Target, a WXG100 family type VII secretion target from Streptomycetaceae (possibly one domain of it): MSDMGISVTYSGLTTAADGIGTSAQHIASHLEDVKQHVNRVVATWEGAAKEAYAPKQAEWNRHAAHLHETLLKVEKAVREAAEHYHHTDKRNADRWR

Starting binder, a 74-residue minibinder: DLEELLIKFLFDYEAIMAIFYDAKEIMKDDSEEADKFVHKIKKFHKDAKKVLDEMDKILEEFEEREEKKKKEKK

Co-folded model of the target and the binder:
Amino acid sequence: MSDMGISVTYSGLTTAADGIGTSAQHIASHLEDVKQHVNRVVATWEGAAKEAYAPKQAEWNRHAAHLHETLLKVEKAVREAAEHYHHTDKRNADRWR
Amino acid sequence: DLEELLIKFLFDYEAIMAIFYDAKEIMKDDSEEADKFVHKIKKFHKDAKKVLDEMDKILEEFEEREEKKKKEKK
Repeated sequence: MSDMGISVTYSGLTTAADGIGTSAQHIASHLEDVKQHVNRVVATWEGAAKEAYAPKQAEWNRHAAHLHETLLKVEKAVREAAEHYHHTDKRNADRWR
Repeated sequence: DLEELLIKFLFDYEAIMAIFYDAKEIMKDDSEEADKFVHKIKKFHKDAKKVLDEMDKILEEFEEREEKKKKEKK
């Protein structure tokens, strides 16, 4: 007799993976919007303040790209976990029928 | 490893927030511009928190499934 908890766990993990992927896209969009905002503000600056910002923007770009990569890896890891539970559950159910 | 990825996510999140606070300090002489900047940071924070909450729930589900497997064996 199949356990509905196993089927819900597969569906729950795939839903969570989809949600994480969507959030990754929103986060990337917000970080790009912030970047463009700062660029517009800095474009109006002159002298030392403008020069002081360039290293900060480079550091920010590196962390933003790395964060996006990490979120994509999280989505993949969660989706692979869902597939693992799906295949294991299906094999056990087949043995009973 | 999802726990390892959570730690990496938190590391980058904190680094980005620190840079945001530095950038806000640069804008301190224009309170209206600083407010617009903070609003964009809040949007980032809201979505980042949503991801953190999802990962916590997933880790709890994994923990609960492992405990059930131990109790159901034989």

The site was a long, mostly helical face of the target, with a hydrophobic stripe (including Ile27, Leu31, Val34, Trp60, Leu67, Leu71 and Val74) bordered by histidines and charged residues. The binder's two helices lay along it, the turn between them near the target's Val41 and Trp45. All structures and binding outcomes here were predicted by computer, not measured. Each round changed the reference, meaning the best design so far, which at first was the starting binder.

Round 1 made Asp12→Met, and the predicted verdict was reduced binding. In the binder's first helix, Asp12 had hydrogen-bonded to the target's His63 and His66 while resting against Leu67. Methionine cannot replace a carboxylate in those bonds, which probably explains why the variant had no reliable placement on the target.

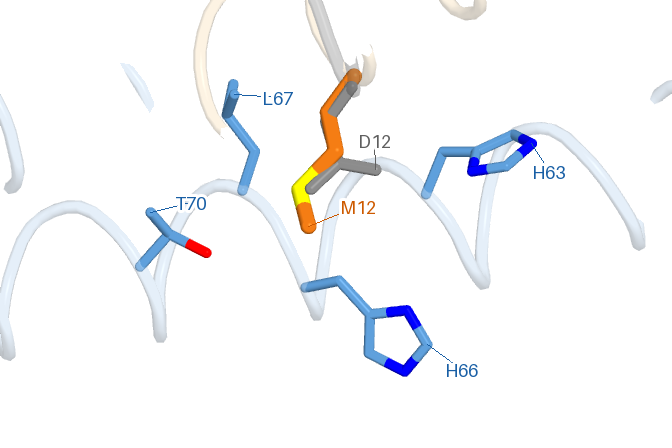
Asp12→Met by the target's His63, His66 and Leu67, with the old side chain gray, the new one orange and target residues blue. Here and below, any dashes link polar atoms that lie close in one sampled model; a bond that most other predictions lack is treated as absent in the text.

In round 2, with Asp22→Tyr + Phe44→Met + Glu66→Ala included, the binder was predicted to fall far below the reference. Asp22 had formed a salt bridge with the target's Lys56, and Phe44, in the second helix, had sat against the target's Ile27, Leu31 and Leu67. The binder's Glu66 had no lasting contact. No dependable complex emerged, and losing either the charge pair or the ring could have been responsible.

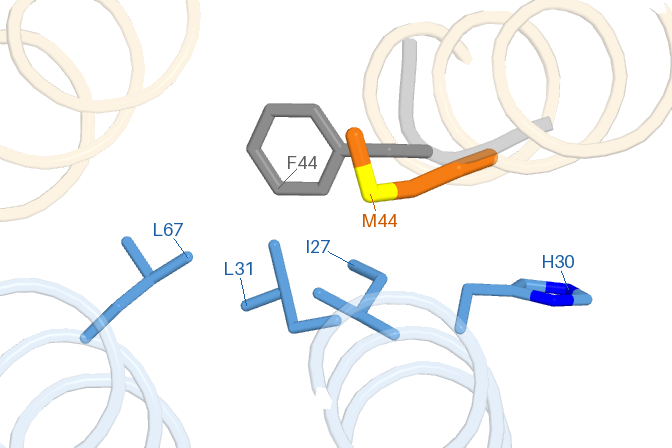
Phe44→Met among the target's Ile27, His30, Leu31 and Leu67.

Round 3's Met27→Phe + Glu33→Arg, taken together, appeared to disfavor modelled binding strongly. Near the binder's turn, Met27 had covered the target's Val38 and Val41, and Glu33 had hydrogen-bonded to the target's His37. A rigid ring might have fitted the valines poorly, or the reversed charge might have upset the polar contact, but the pose was too uncertain to say.

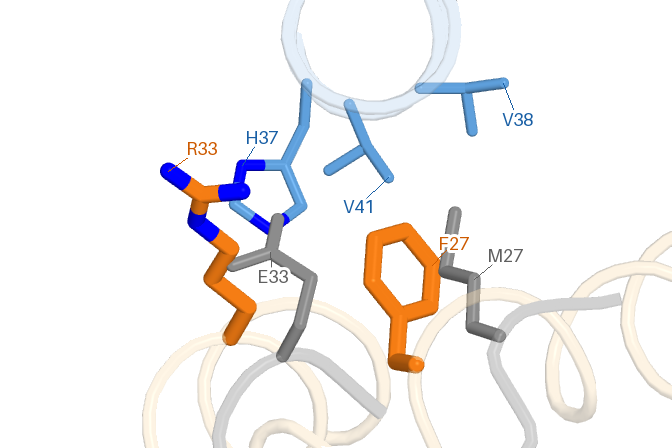
Met27→Phe + Glu33→Arg near the target's His37, Val38 and Val41.

Benchmarked against the reference, round 4's Ile26→Phe ranked about equally for predicted binding. The ring touched the target's Trp45 as isoleucine had, while the binder's Asp12 lost its hydrogen bond to the target's His66. Extra bulk late in the first helix seemed to buy nothing, and the change was not kept.

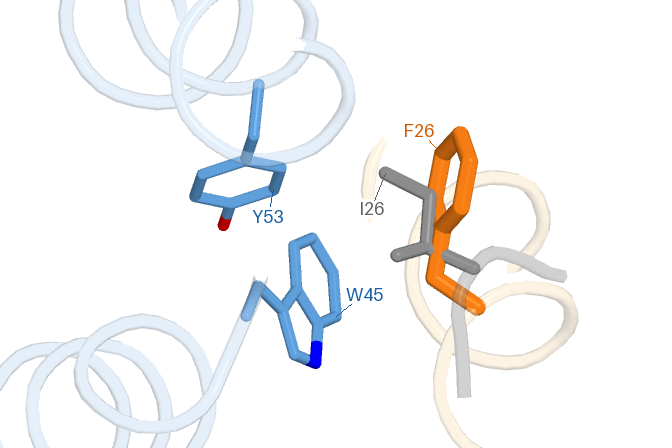
Ile26→Phe beside the target's Trp45 and Tyr53.

For round 5's Leu5→Glu + Ile16→Val + Phe37→Leu, the computed verdict was weaker binding. Leu5 had leaned on the target's Lys73 and Val74, Ile16 on its Leu31, His63 and Leu67, and Phe37 on its Val34, His37 and Val38. Each change removed nonpolar surface, a plausible shared cause, though the variant's position was too unsettled to confirm it.

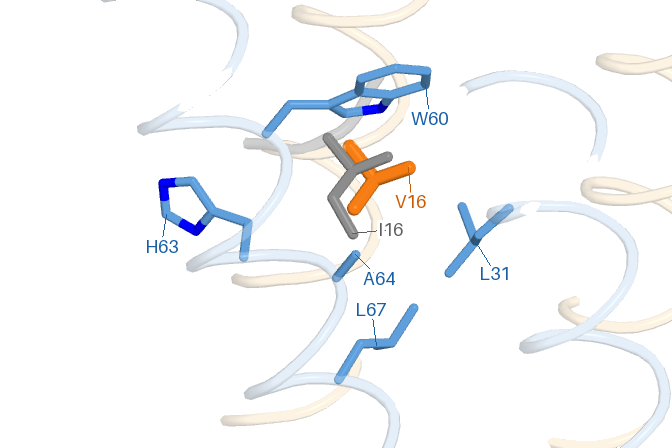
Ile16→Val among the target's Leu31, Trp60, His63 and Leu67.

In round 6, the binder carrying Ile16→Glu was predicted to underperform the reference by a wide margin. The change put a carboxylate where isoleucine had nestled against the target's Leu31 and Leu67, and no convincing complex formed. Burying charge between leucines was the likely cost, so this position seemed to need a hydrophobic side chain.

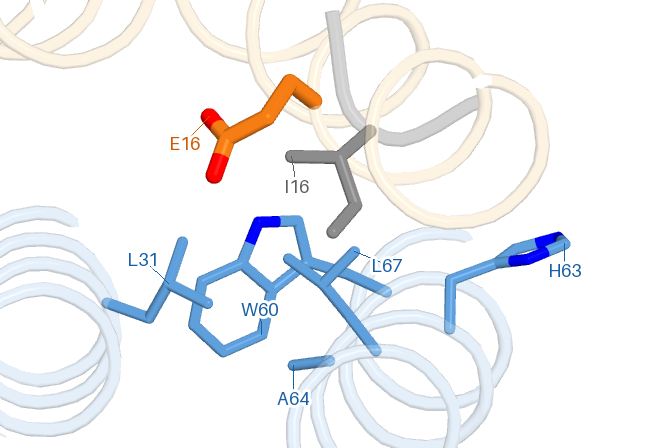
Ile16→Glu overlaid on the earlier design's pose, with the target's Leu31, Trp60, His63 and Leu67.

Taken on its own, round 7's Glu33→Leu appeared to disfavor predicted binding sharply, and left the pose undetermined. Leucine could in principle have covered the target's Val41 as glutamate did, but could not hydrogen-bond to its His37. That suggested the polar tip of Glu33 mattered, and that it might have been part of the loss in round 3.

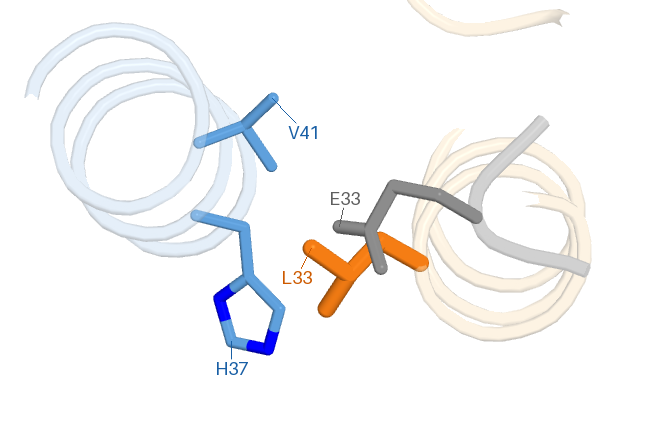
Glu33→Leu next to the target's His37 and Val41.

Round 8's Lys8→Trp + Phe44→Asn + Arg65→Lys variant ranked far below the reference for predicted binding. Lys8 had only grazed the target's His66 and Thr70, while Arg65 had hydrogen-bonded to its Thr9 and lain against its Tyr85. A small polar asparagine was a poor match for the hydrophobic patch under Phe44, but without a trustworthy structure or separate trials it remained only a suspect.

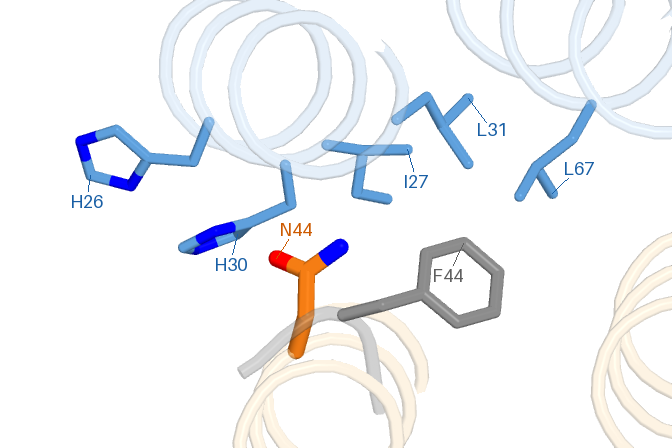
Phe44→Asn facing the target's Ile27, His30, Leu31 and Leu67.

The predicted verdict on round 9's Ile26→Thr + Glu33→Ile + Phe44→Gln was much reduced binding, with no well-defined complex. The set made the contact with the target's Trp45 more polar, removed the partner of its His37 and offered an amide to its Ile27, Leu31 and Leu67. The last two changes echoed earlier losses, so little could be concluded about threonine.

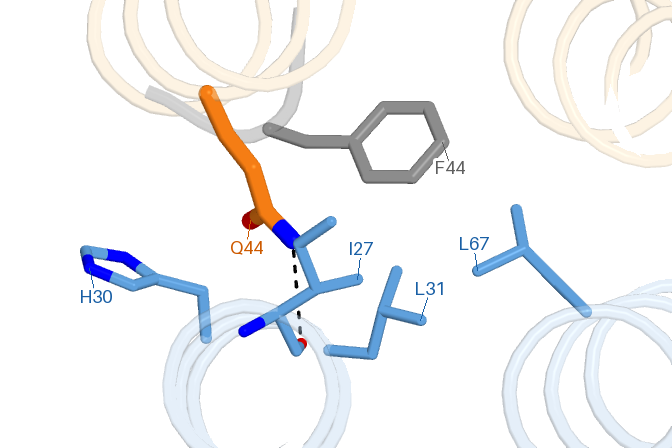
Phe44→Gln with the target's Ile27, His30, Leu31 and Leu67.

In round 10, with Ile26→Ala included, the binder was predicted to outbind the reference by a wide margin. Alanine still touched the target's Trp45, and the gains came elsewhere. The binder's Asp12 added a hydrogen bond to the backbone of the target's Leu67, and the binder's Glu54 reached the target's Ala16 and Ile20. A very small side chain may have let the helices seat better, although phenylalanine had been no worse than isoleucine, so size was not a simple rule. This design became the reference.

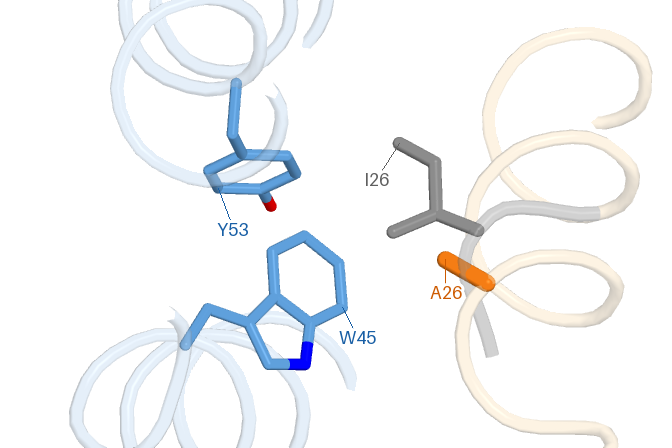
Ile26→Ala beside the target's Trp45 and Tyr53.

Taken together, round 11's Phe9→Asp + Ala23→Gly + Phe62→Trp appeared to disfavor computed binding heavily. Phe9 had rested on the target's Leu67 and Leu71, Phe62 on its Val8, Leu13 and Tyr85, and Ala23 had no regular partner. The variant could not be placed with confidence. Charge against leucines was a likely problem, though glycine could also have loosened the helix and tryptophan crowded its site.

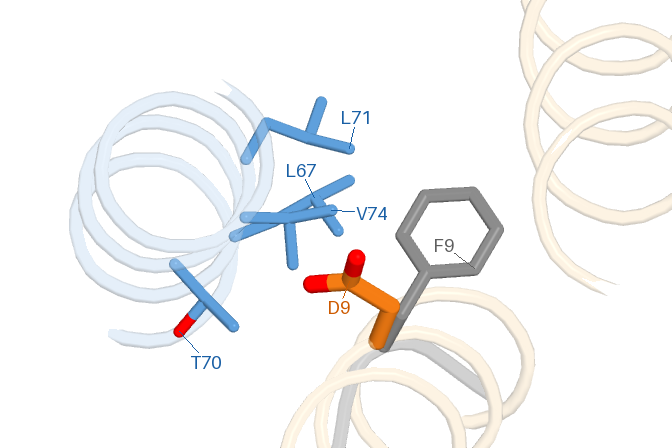
Phe9→Asp near the target's Leu67, Thr70, Leu71 and Val74.

Set against the reference, round 12's Phe9→Leu + Ile19→Leu + Asp47→Glu ranked higher for predicted binding. Leu9 kept the target's Leu71 and traded Leu67 for Thr70 and Val74. Leu19 added the target's Lys56 to its Glu59 and Trp60 contacts. Asp47 had hydrogen-bonded to the target's His30, whereas the longer Glu47 bonded to Ser23 and His26, still touching Ile27. The binder's Lys36 and Glu54 lost touch with the target's His37 and Ile20, respectively. Better reach and fit may each have contributed, and all three changes were carried forward.

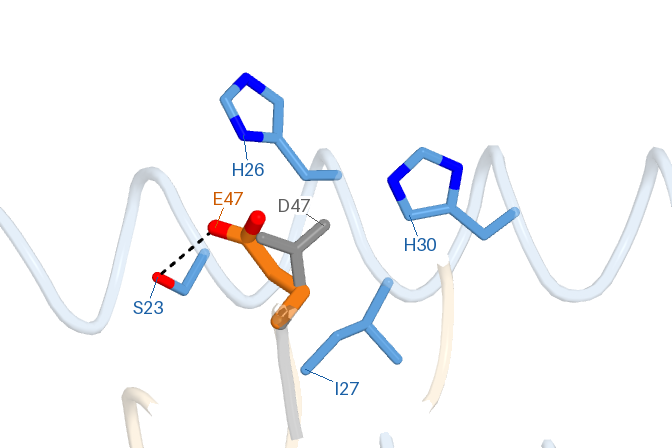
Asp47→Glu with the target's Ser23, His26, Ile27 and His30.

For round 13's Leu19→Tyr + Glu33→Tyr + Glu47→Ile, the modelled verdict was greatly weakened binding. The set enlarged the residue over the target's Trp60 and removed the carboxylates that had bonded to its His37, Ser23 and His26. Losing polar anchors could explain why no credible pose was found, but the changes were not separated.

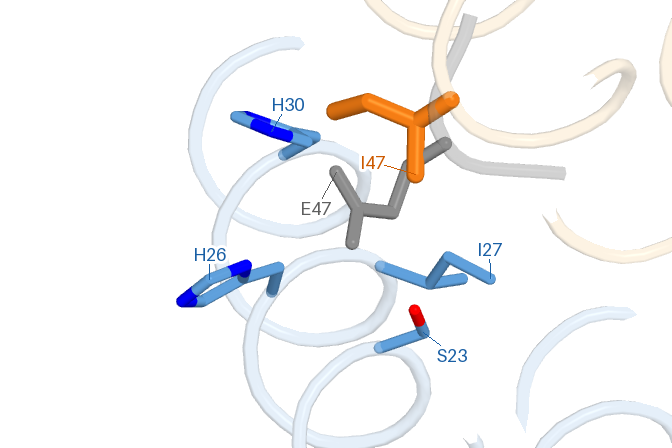
Glu47→Ile overlaid on the earlier design's pose, with the target's Ser23, His26, Ile27 and His30.

In round 14, the binder carrying Lys8→Leu + Phe37→Met was predicted to outperform the reference. Leu8 lay against the target's His66, as lysine had. Met37 kept only the target's Val34, giving up His37, Val38 and Trp60, and the binder's Phe20 also withdrew from the target's Leu31, Val34 and Trp60. In exchange, the binder's Leu9, Ile16 and Asp30 reached the target's Leu67, Trp60 and Val41, respectively. This reshuffling did not clearly explain the gain. Both changes joined the reference.

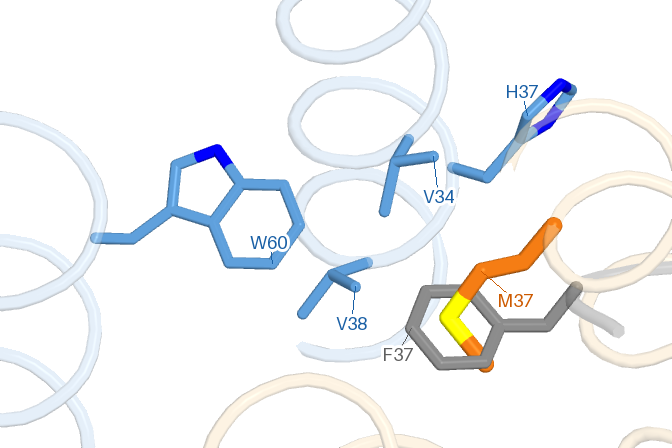
Phe37→Met near the target's Val34, His37, Val38 and Trp60.

By itself, round 15's Lys36→Glu appeared to be neutral for predicted binding. Either side chain rested against the target's His37, and nearby contacts merely shifted, with the binder's Met37 moving from the target's Val34 to Val38. Charge seemed to matter little at this spot early in the second helix, and lysine stayed.

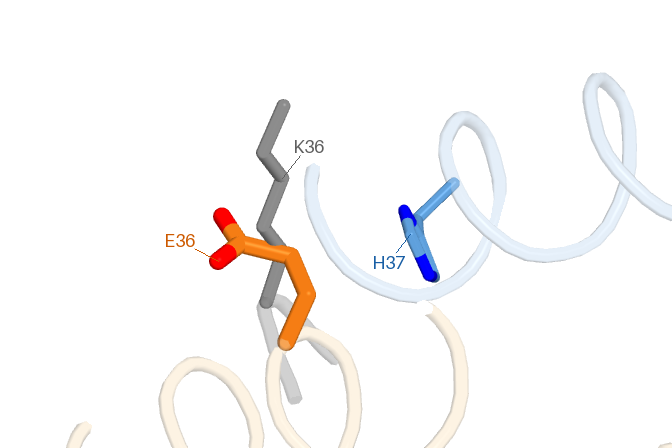
Lys36→Glu next to the target's His37.

Compared with the reference, round 16's Leu9→Glu + Asp30→Thr + Lys43→Glu ranked much lower for predicted binding. Glu9 still lay against the target's Leu67 and Leu71, placing charge on a greasy surface, as Asp9 would have in round 11. In the binder's loop, Thr30 lost the target's Val41, while Glu43 kept the target's His30. The charge at position 9 was the most plausible cause, though it was not tested alone.

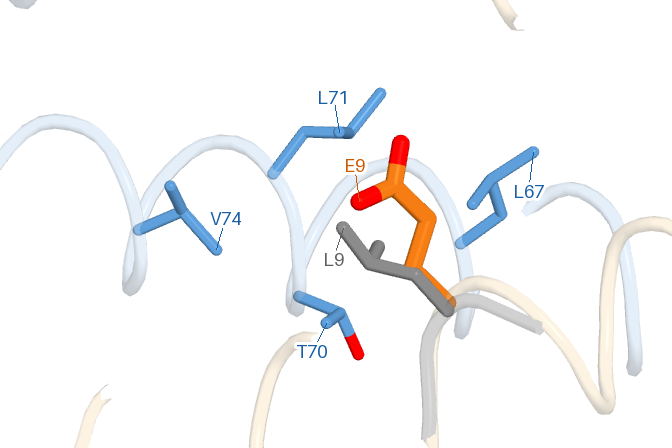
Leu9→Glu against the target's Leu67, Thr70, Leu71 and Val74.

The computed verdict on round 17's Leu9→Thr + Leu19→Tyr + Met27→Ile was reduced binding. Tyr19 gained a hydrogen bond to the target's Tyr53, and the binder's Phe20 regained its hydrophobic neighbors. However, Thr9 held only the target's Leu67, and Ile27 kept the target's Val41 but lost Val38. Thinner coverage from these shorter, branched side chains may have outweighed the gains, though tyrosine itself could not be cleared.

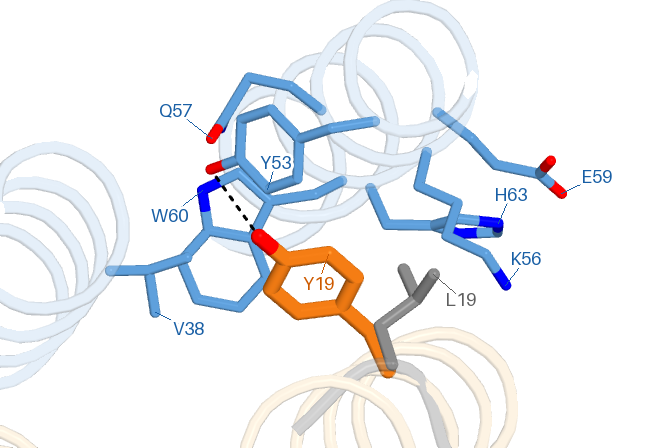
Leu19→Tyr among the target's Tyr53, Lys56, Glu59 and Trp60.

In round 18, with Lys43→Ala + Lys57→Glu + Arg65→His included, the binder was expected to track the reference closely. Ala43 still touched the target's His30, and Glu57 newly met its Ile6. His65 stayed on the target's Tyr85 but lacked arginine's salt bridge to Asp89. These positions seemed tolerant, unless gains and losses cancelled, and none of the changes was kept.

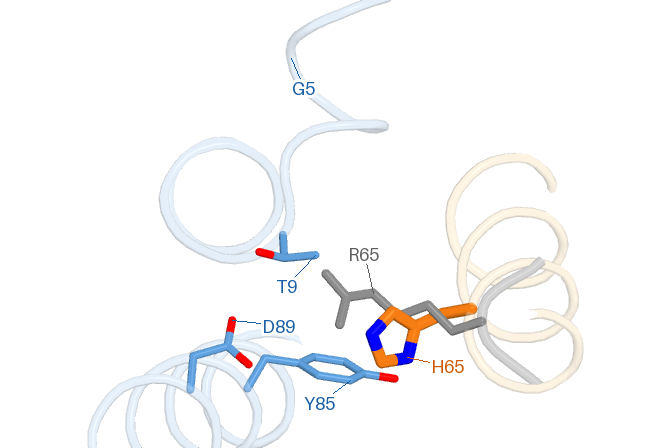
Arg65→His near the target's Thr9, Tyr85 and Asp89.

Round 19's Phe20→Tyr + Glu33→Asp, taken together, appeared to disfavor predicted binding severely, leaving no reliable pose. Phe20 had only brushed the target's Trp60, while Glu33 had hydrogen-bonded to its His37 and formed a salt bridge with its Arg40. Aspartate kept the charge but may have been too short to reach, or the tyrosine hydroxyl may have been poorly accommodated.

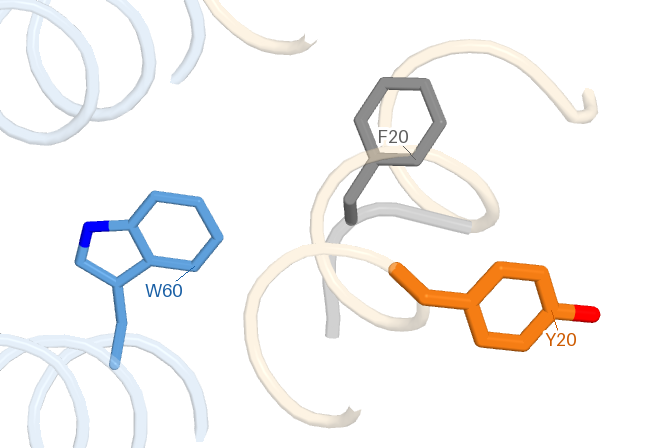
Phe20→Tyr overlaid on the earlier design's pose, beside the target's Trp60.

The best design overall came from round 14 and carried Lys8→Leu + Phe9→Leu + Ile19→Leu + Ile26→Ala + Phe37→Met + Asp47→Glu. It ranked far above the start for predicted binding, with a confidently modelled interface.

Final binder: DLEELLILLLFDYEAIMALFYDAKEAMKDDSEEADKMVHKIKKFHKEAKKVLDEMDKILEEFEEREEKKKKEKK

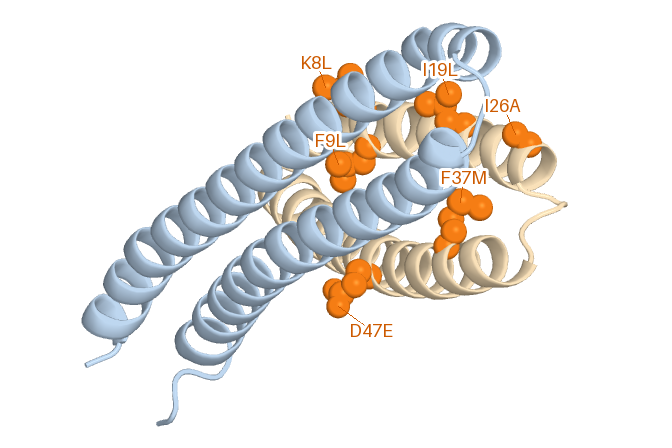
The final complex, with the target pale blue, the binder pale orange and side chains that differ from the start as orange spheres.

Overall, the predictions favored nonpolar side chains along the target's hydrophobic stripe: the binder's Leu9 on the target's Leu67 and Leu71, Ile16 on Leu31 and Trp60, Leu19 on Trp60, and Phe44 on Ile27, Leu31 and Leu67. Along its borders they favored binder carboxylates, with Asp12 at the target's His63 and His66, Glu33 at His37 and Arg40, and Glu47 at Ser23 and His26. Alanine at binder position 26, beside the target's Trp45, gave the clearest single gain, while Leu8, Leu9, Leu19, Met37 and Glu47 were supported only in combination.

The predictions argued most directly against charge at binder position 16 and nonpolar replacements for Asp12 or Glu33. Polar residues at binder position 9 and every substitute tried for Phe44 also fared poorly, though always alongside other changes.